Interface edits in a minibinder against a Rhodobacterales thioesterase

The target was a thioesterase from Rhodobacterales, and the sequence used may represent one domain of the protein.

Target sequence: MFHYPQKILFQHCDPAGIVFYPRYYEMLNACIEAWFDEVLGYSFAKMHGADGRGVPTVWQNAEFHAPSRHGDALGFALRVTQVGTSSLDLEVQATCDKDQRAHFTCRLVFIRKDNGRSEPWPPELRQKLLNISKEDM

The site combined the edge of a β-strand, from Val58 to Phe64, with a helical surface bearing Tyr21, Pro22, Arg23 and Tyr25. Target loops around Asp14, Pro56 and Lys113 bordered it.

Starting binder, 70 residues: DEVLTRDFEHNGIKVTATVVAPGVKKDPRKVPRGEPFSITLRVDPGDPDDSDEVDAAFMAALEALRLRRF

Predicted complex (target, then binder):
């Protein structure tokens, strides 16, 4: 399971010092990008640039359970829940001191940017994804 | 809880947002801060050819919902 620390800064908060909910999606996106780079070894720079590929999110659900405040130390925990031929399902839980703050589920699709069509994961990458999915169980 | 569904479009990308929250049909801006809620975002399957544009479309939809929590 991949862990991504995020301290809540002033910029994340409304004037009352509570995280404004769209900021969680920016943190989520940063967590997913870091996971591709650090765990898969497949940075977005290489994917989008040299390879001309992408992983757009085609749907996501967010459950917001409790407010987070300026100065909170959040942990985003990412796990792989399903590996499809051209798709990837992720679960990301944001906690503070073991208290659940937000829970995300996402589906990403691997595409060719030149035509927008889904494409099978390259075999070596798909094997990494499957191995991670088993370890995250 | 109440369910509010809205459709948005940003640079040709259509997003459907579904919010489940107390009182969300009356006034989304006044959804209570201490109560749990959820947001589901979905794009039209035939549309996304750029991950950055999908991210921007989701963020635009979240802003347009005008929820006052988190």

The binder's third strand paired with the target strand through backbone hydrogen bonds, while its helix lay across the neighbouring surface. Every structure here, and every gain, loss or lack of change in binding, was computed rather than measured. Each design was made from and compared with the reference, meaning the best binder up to that point, initially the starting sequence. All edits were to the binder.

1. Arg33Glu with Phe70Tyr was predicted to leave binding about the same. In a binder loop, Arg33 had formed a salt bridge with the target's Asp14; glutamate put a like charge there instead and rested against target Ile18. At the binder's C-terminus, tyrosine met target Asp14 and Pro15, where phenylalanine had lacked a lasting contact. The effects may have been small or may have cancelled, and neither edit was kept.

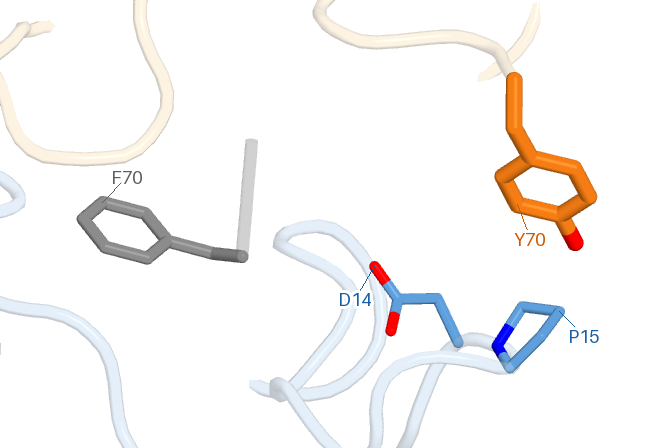
Phe70Tyr near target Asp14 and Pro15, with the old binder laid onto the new pose, the old side chain in gray, the new in orange and target residues in blue. Throughout, dashed lines are the polar contacts of just the one model drawn; the text goes by what most predictions agree on, which may be fewer bonds.

2. Asp49Thr was predicted to improve binding, and this design became the reference. The loop aspartate had only grazed target Ile111, Lys113 and Gly116, and threonine was similarly peripheral, brushing target Pro56, Ile111 and Gly116. Nearby, the binder's Asp50 gained a salt bridge to target Lys113, while binder Pro48 and Ser51 stopped packing against target Pro56. The benefit therefore probably came from a rearranged loop more than from threonine's own contacts.

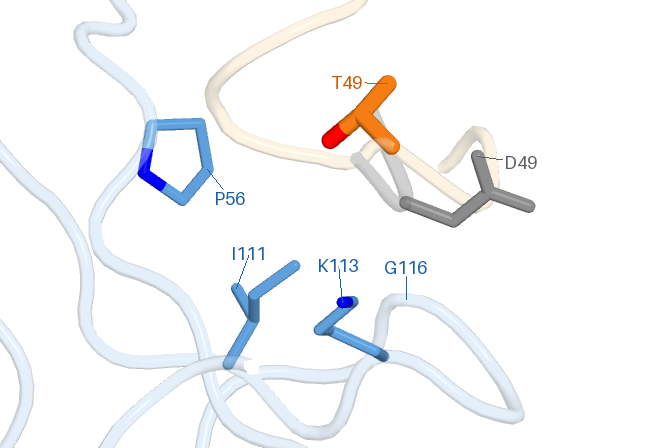
Asp49Thr with target Pro56, Ile111, Lys113 and Gly116.

3. Arg42Tyr and Val43Ile together made no appreciable difference to predicted binding. On the pairing strand, tyrosine lay against target Trp59 as arginine had, and isoleucine preserved valine's packing and backbone hydrogen bond with target Val58. Both new residues suit β-strands, which may explain the tolerance. The reference stayed as it was.

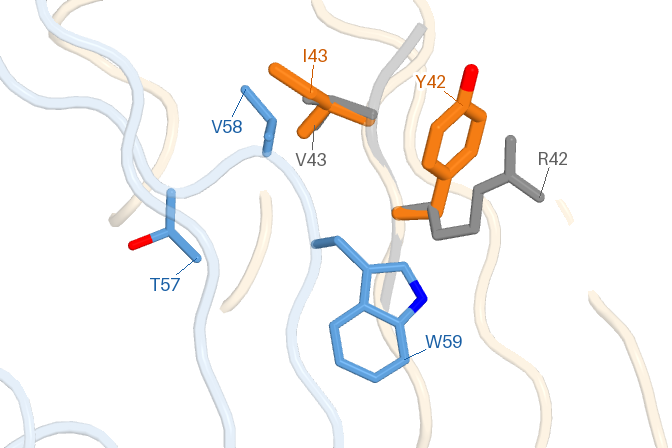
Arg42Tyr and Val43Ile beside target Thr57, Val58 and Trp59.

4. The Leu62Lys design was predicted to bind far worse and was dropped. From the binder helix, leucine had packed against the target's Tyr21 and Tyr25. Lysine retained the Tyr25 contact and the backbone hydrogen bond to Tyr21, but no longer packed against that ring. Placing a charge in this aromatic patch was probably costly. Elsewhere, binder Ser51 exchanged its hydrogen bond to target Val55 for contact with target Pro56, and binder Phe70 reached target Phe64 and Ala66.

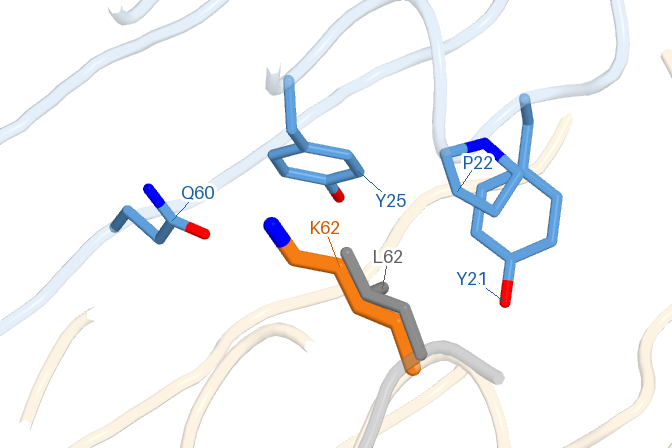
Leu62Lys among target Tyr21, Pro22, Tyr25 and Gln60.

5. Ser51Thr with Phe58Met was predicted to boost binding, and both helix edits joined Asp49Thr in the reference. Threonine kept serine's hydrogen bond to the backbone of target Val55, added one to target His48, and packed against both residues, plausibly helped by its extra methyl group. Flexible methionine maintained phenylalanine's contact with target Thr57 and also reached target Gln60. Binder Val54 gained contact with that same Thr57. Because the edits came together, neither could be credited alone.

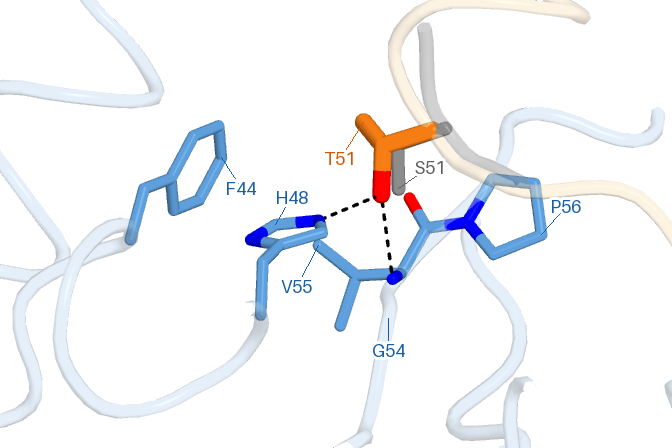
Ser51Thr with target Phe44, His48, Gly54, Val55 and Pro56.

6. Combining Glu63Trp and Leu67Gly was predicted to impair binding, so neither was retained. On the binder helix, Glu63 had touched target Pro22 and formed a salt bridge with target Arg23. Tryptophan gave up the bridge and lay across target Phe20, Pro22 and Arg23. In the following loop, glycine removed leucine's contact with target Tyr21. The lost interactions, or the looser backbone that glycine allows, may have outweighed the new packing.

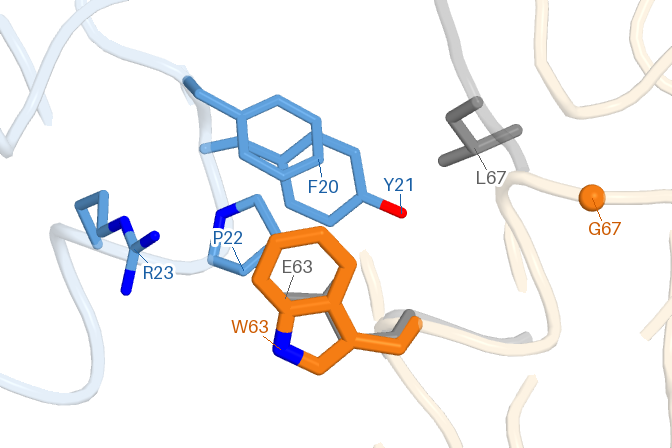
Glu63Trp and Leu67Gly near target Phe20, Tyr21, Pro22 and Arg23.

7. With Pro32Glu, predicted binding was essentially unchanged. The loop proline had no stable partner, whereas glutamate packed against target Tyr21 and hydrogen-bonded to its backbone. Binder Arg68 also engaged target Asp14, Val19 and Phe20, but binder Phe37 lost its hold on Tyr21. The added contacts may only have compensated for that lost aromatic packing, and the edit was not kept.

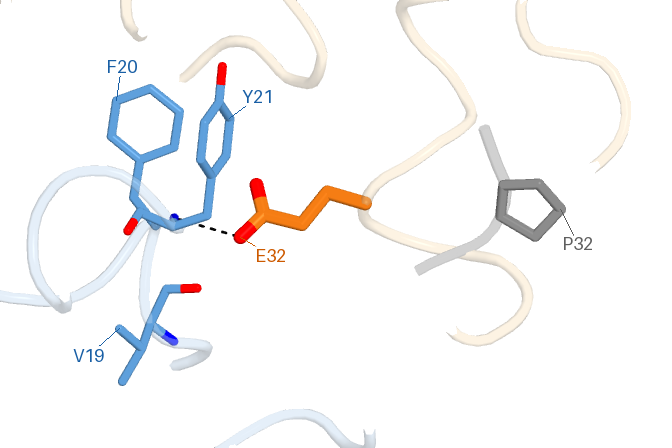
Pro32Glu with target Val19, Phe20 and Tyr21, the old binder superimposed on the new pose.

8. Met58Glu was predicted to diminish binding, and methionine stayed. It had packed against target Thr57 and Gln60, which glutamate only skimmed. Binder Val54 also lost contact with Thr57, although binder Leu41 gained packing against Gln60. This part of the helix appeared to need a nonpolar side chain, since a carboxylate is costly to shield from water without a complementary partner.

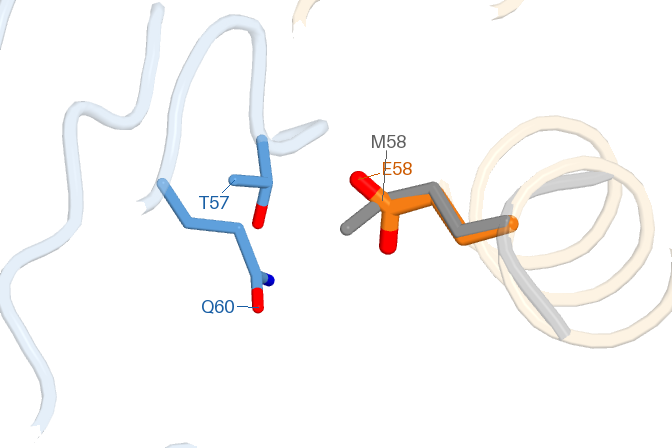
Met58Glu beside target Thr57 and Gln60.

9. Arg33Leu was predicted to be neutral for binding and was not adopted. Arginine's salt bridge to target Asp14 disappeared, and its packing against target Ile18 dwindled to a light touch. Meanwhile, binder Phe70 settled against target Phe64, Ala66 and Pro67. Together with design 1, this suggested that the bridge was dispensable, though both designs also gained C-terminal contacts.

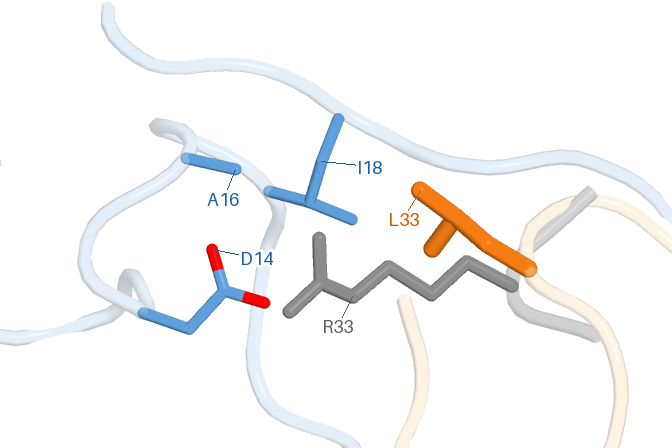
Arg33Leu near target Asp14, Ala16 and Ile18.

10. The Asp52Glu design was predicted to bind about as well as the reference, which remained in place. Neither side chain at this helix position made a persistent target contact, so lengthening it while preserving the charge presumably altered little.

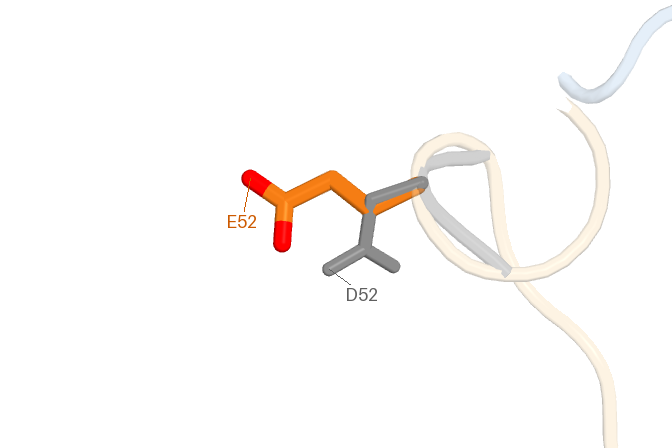
Asp52Glu, with no target residue close enough to be drawn.

11. Arg33Tyr with Glu63Asp had no clear effect on predicted binding, and neither was carried forward. Tyrosine replaced the salt bridge to target Asp14 with a hydrogen bond and still touched target Ile18. The shorter aspartate lost glutamate's contacts with target Pro22 and Arg23. That tolerance made the missing Arg23 bridge a less likely explanation for design 6.

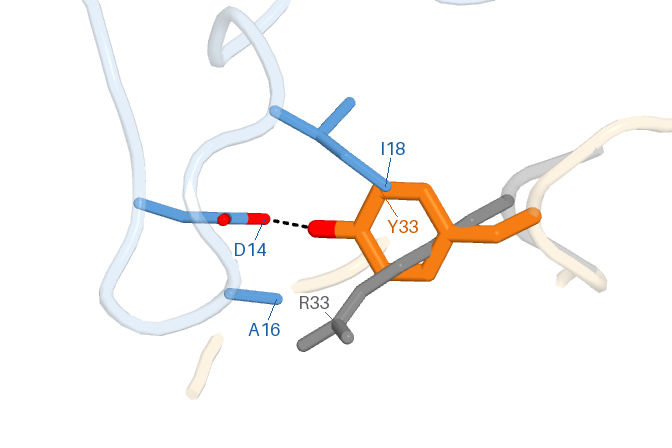
Arg33Tyr near target Asp14, Ala16 and Ile18.

12. Asp44Val with Asp50Asn left predicted binding roughly level, and the reference stood. Binder strand position 44 had no lasting target contact with either side chain. Asparagine lost Asp50's hydrogen bond to target His48 and salt bridge to target Lys113, but binder Asp52 took over both. Binder Thr51 shed its hydrogen bonds to target His48 and Val55 and met target Ile111 instead. A neighbouring acid stepping in may have cushioned the change.

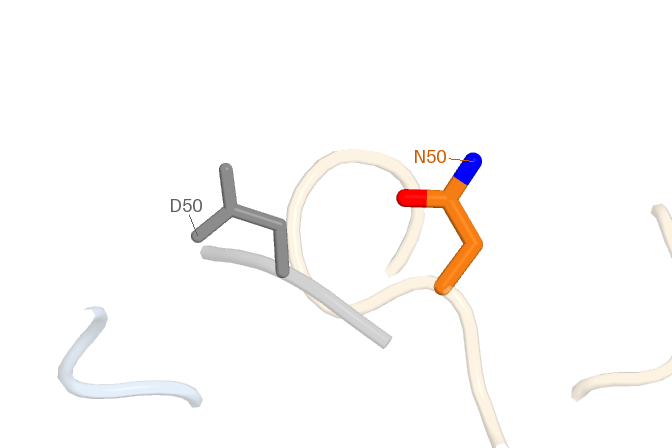
Asp50Asn, with the old binder laid onto the new pose and no target residue near enough to show.

13. Asp50Glu with Arg68Met gave a design predicted to bind worse, and it was set aside. Glutamate still touched target Lys113 but lost both the salt bridge to it and the hydrogen bond to target His48. Neither residue at binder loop position 68 had a stable target contact. Unlike in design 12, no other acid replaced the lost bonds, a plausible cause of the decline, although Arg68Met could not be excluded.

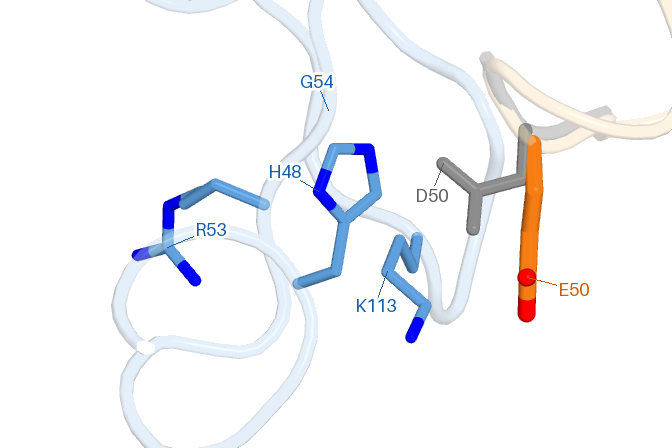
Asp50Glu with target His48, Arg53, Gly54 and Lys113.

14. Pro36Leu and Leu67Ala together were predicted to impair binding severely, and both were discarded. Just before the pairing strand, proline had brushed target Phe64 and His65, and leucine packed against the latter. Alanine lost Leu67's contact with target Tyr21, and binder Leu62 lost its backbone hydrogen bond to that tyrosine. As in design 6, shortening Leu67 was a likely contributor, though removing a rigid proline may also have mattered.

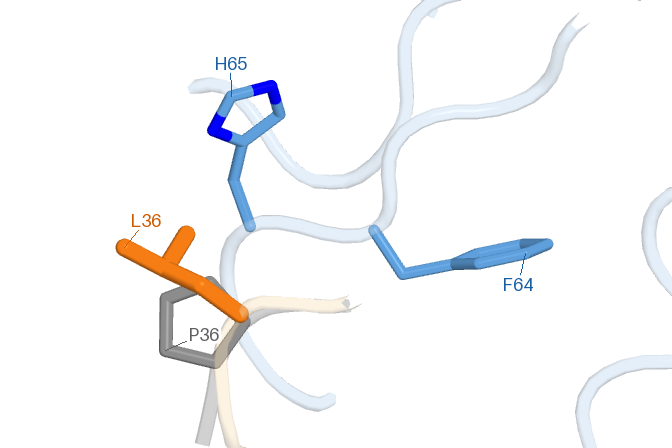
Pro36Leu beside target Phe64 and His65.

15. Arg69Pro was predicted to make little difference to binding and was not kept. Arginine, near the binder's C-terminus, had rested against target Phe20, while proline found no regular partner. That peripheral contact apparently contributed little.

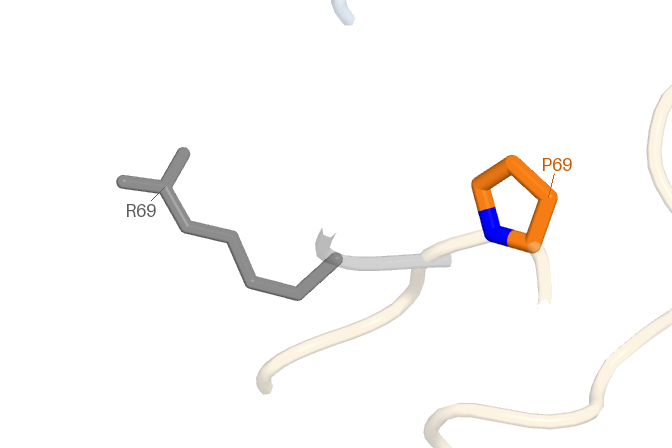
Arg69Pro, with the old binder superimposed on the new pose and no target residue within drawing distance.

16. Leu67Trp was predicted to diminish binding, so leucine remained. Both side chains packed against target Tyr21, and the only contact lost was between binder Pro48 and target Asn115, elsewhere in the interface. The contacts did not clearly explain the result, though the bulky ring may have shifted how the binder sat.

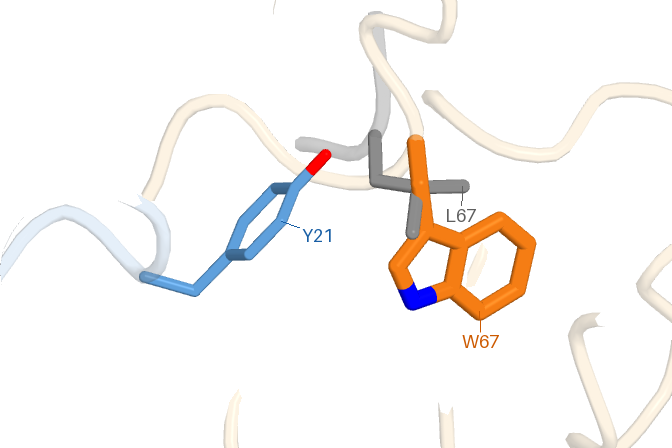
Leu67Trp beside target Tyr21.

Design 5 was the best overall, carrying Asp49Thr, Ser51Thr and Phe58Met. It was predicted to bind better than the starting binder, and its interface was modelled with confidence.

Final sequence: DEVLTRDFEHNGIKVTATVVAPGVKKDPRKVPRGEPFSITLRVDPGDPTDTDEVDAAMMAALEALRLRRF

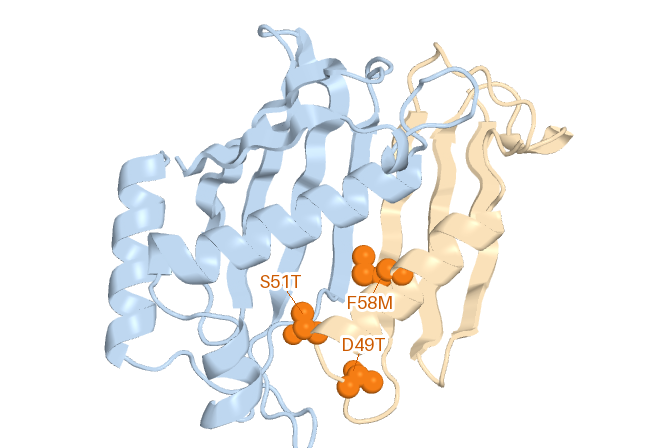
The whole final complex, with the target in pale blue, the binder in pale orange and side chains that differ from the start as orange spheres.

The predictions favored a binder that paired with the target's strand edge and covered the adjacent surface with nonpolar side chains. Binder Phe37, Ile39, Leu41 and Val43 supplied the backbone pairing, though no edit tested its removal. Leucine was favored at binder position 62, against target Tyr21 and Tyr25, and at position 67, against Tyr21. Methionine at 58 suited target Thr57 and Gln60, in combination with threonine at 51 facing target His48 and Val55. The polar end favored threonine at binder position 49 and, apparently, an acid placed to reach target Lys113 and His48, as Asp50 was.

Binder positions 33, 52 and 69 tolerated the substitutions tried without predicted benefit. The changes to avoid, on these predictions, were lysine at 62, glutamate at 58 and tryptophan at 67. Paired edits also argued, less directly, against shrinking Leu67 or leaving the target's Lys113 without its salt bridge.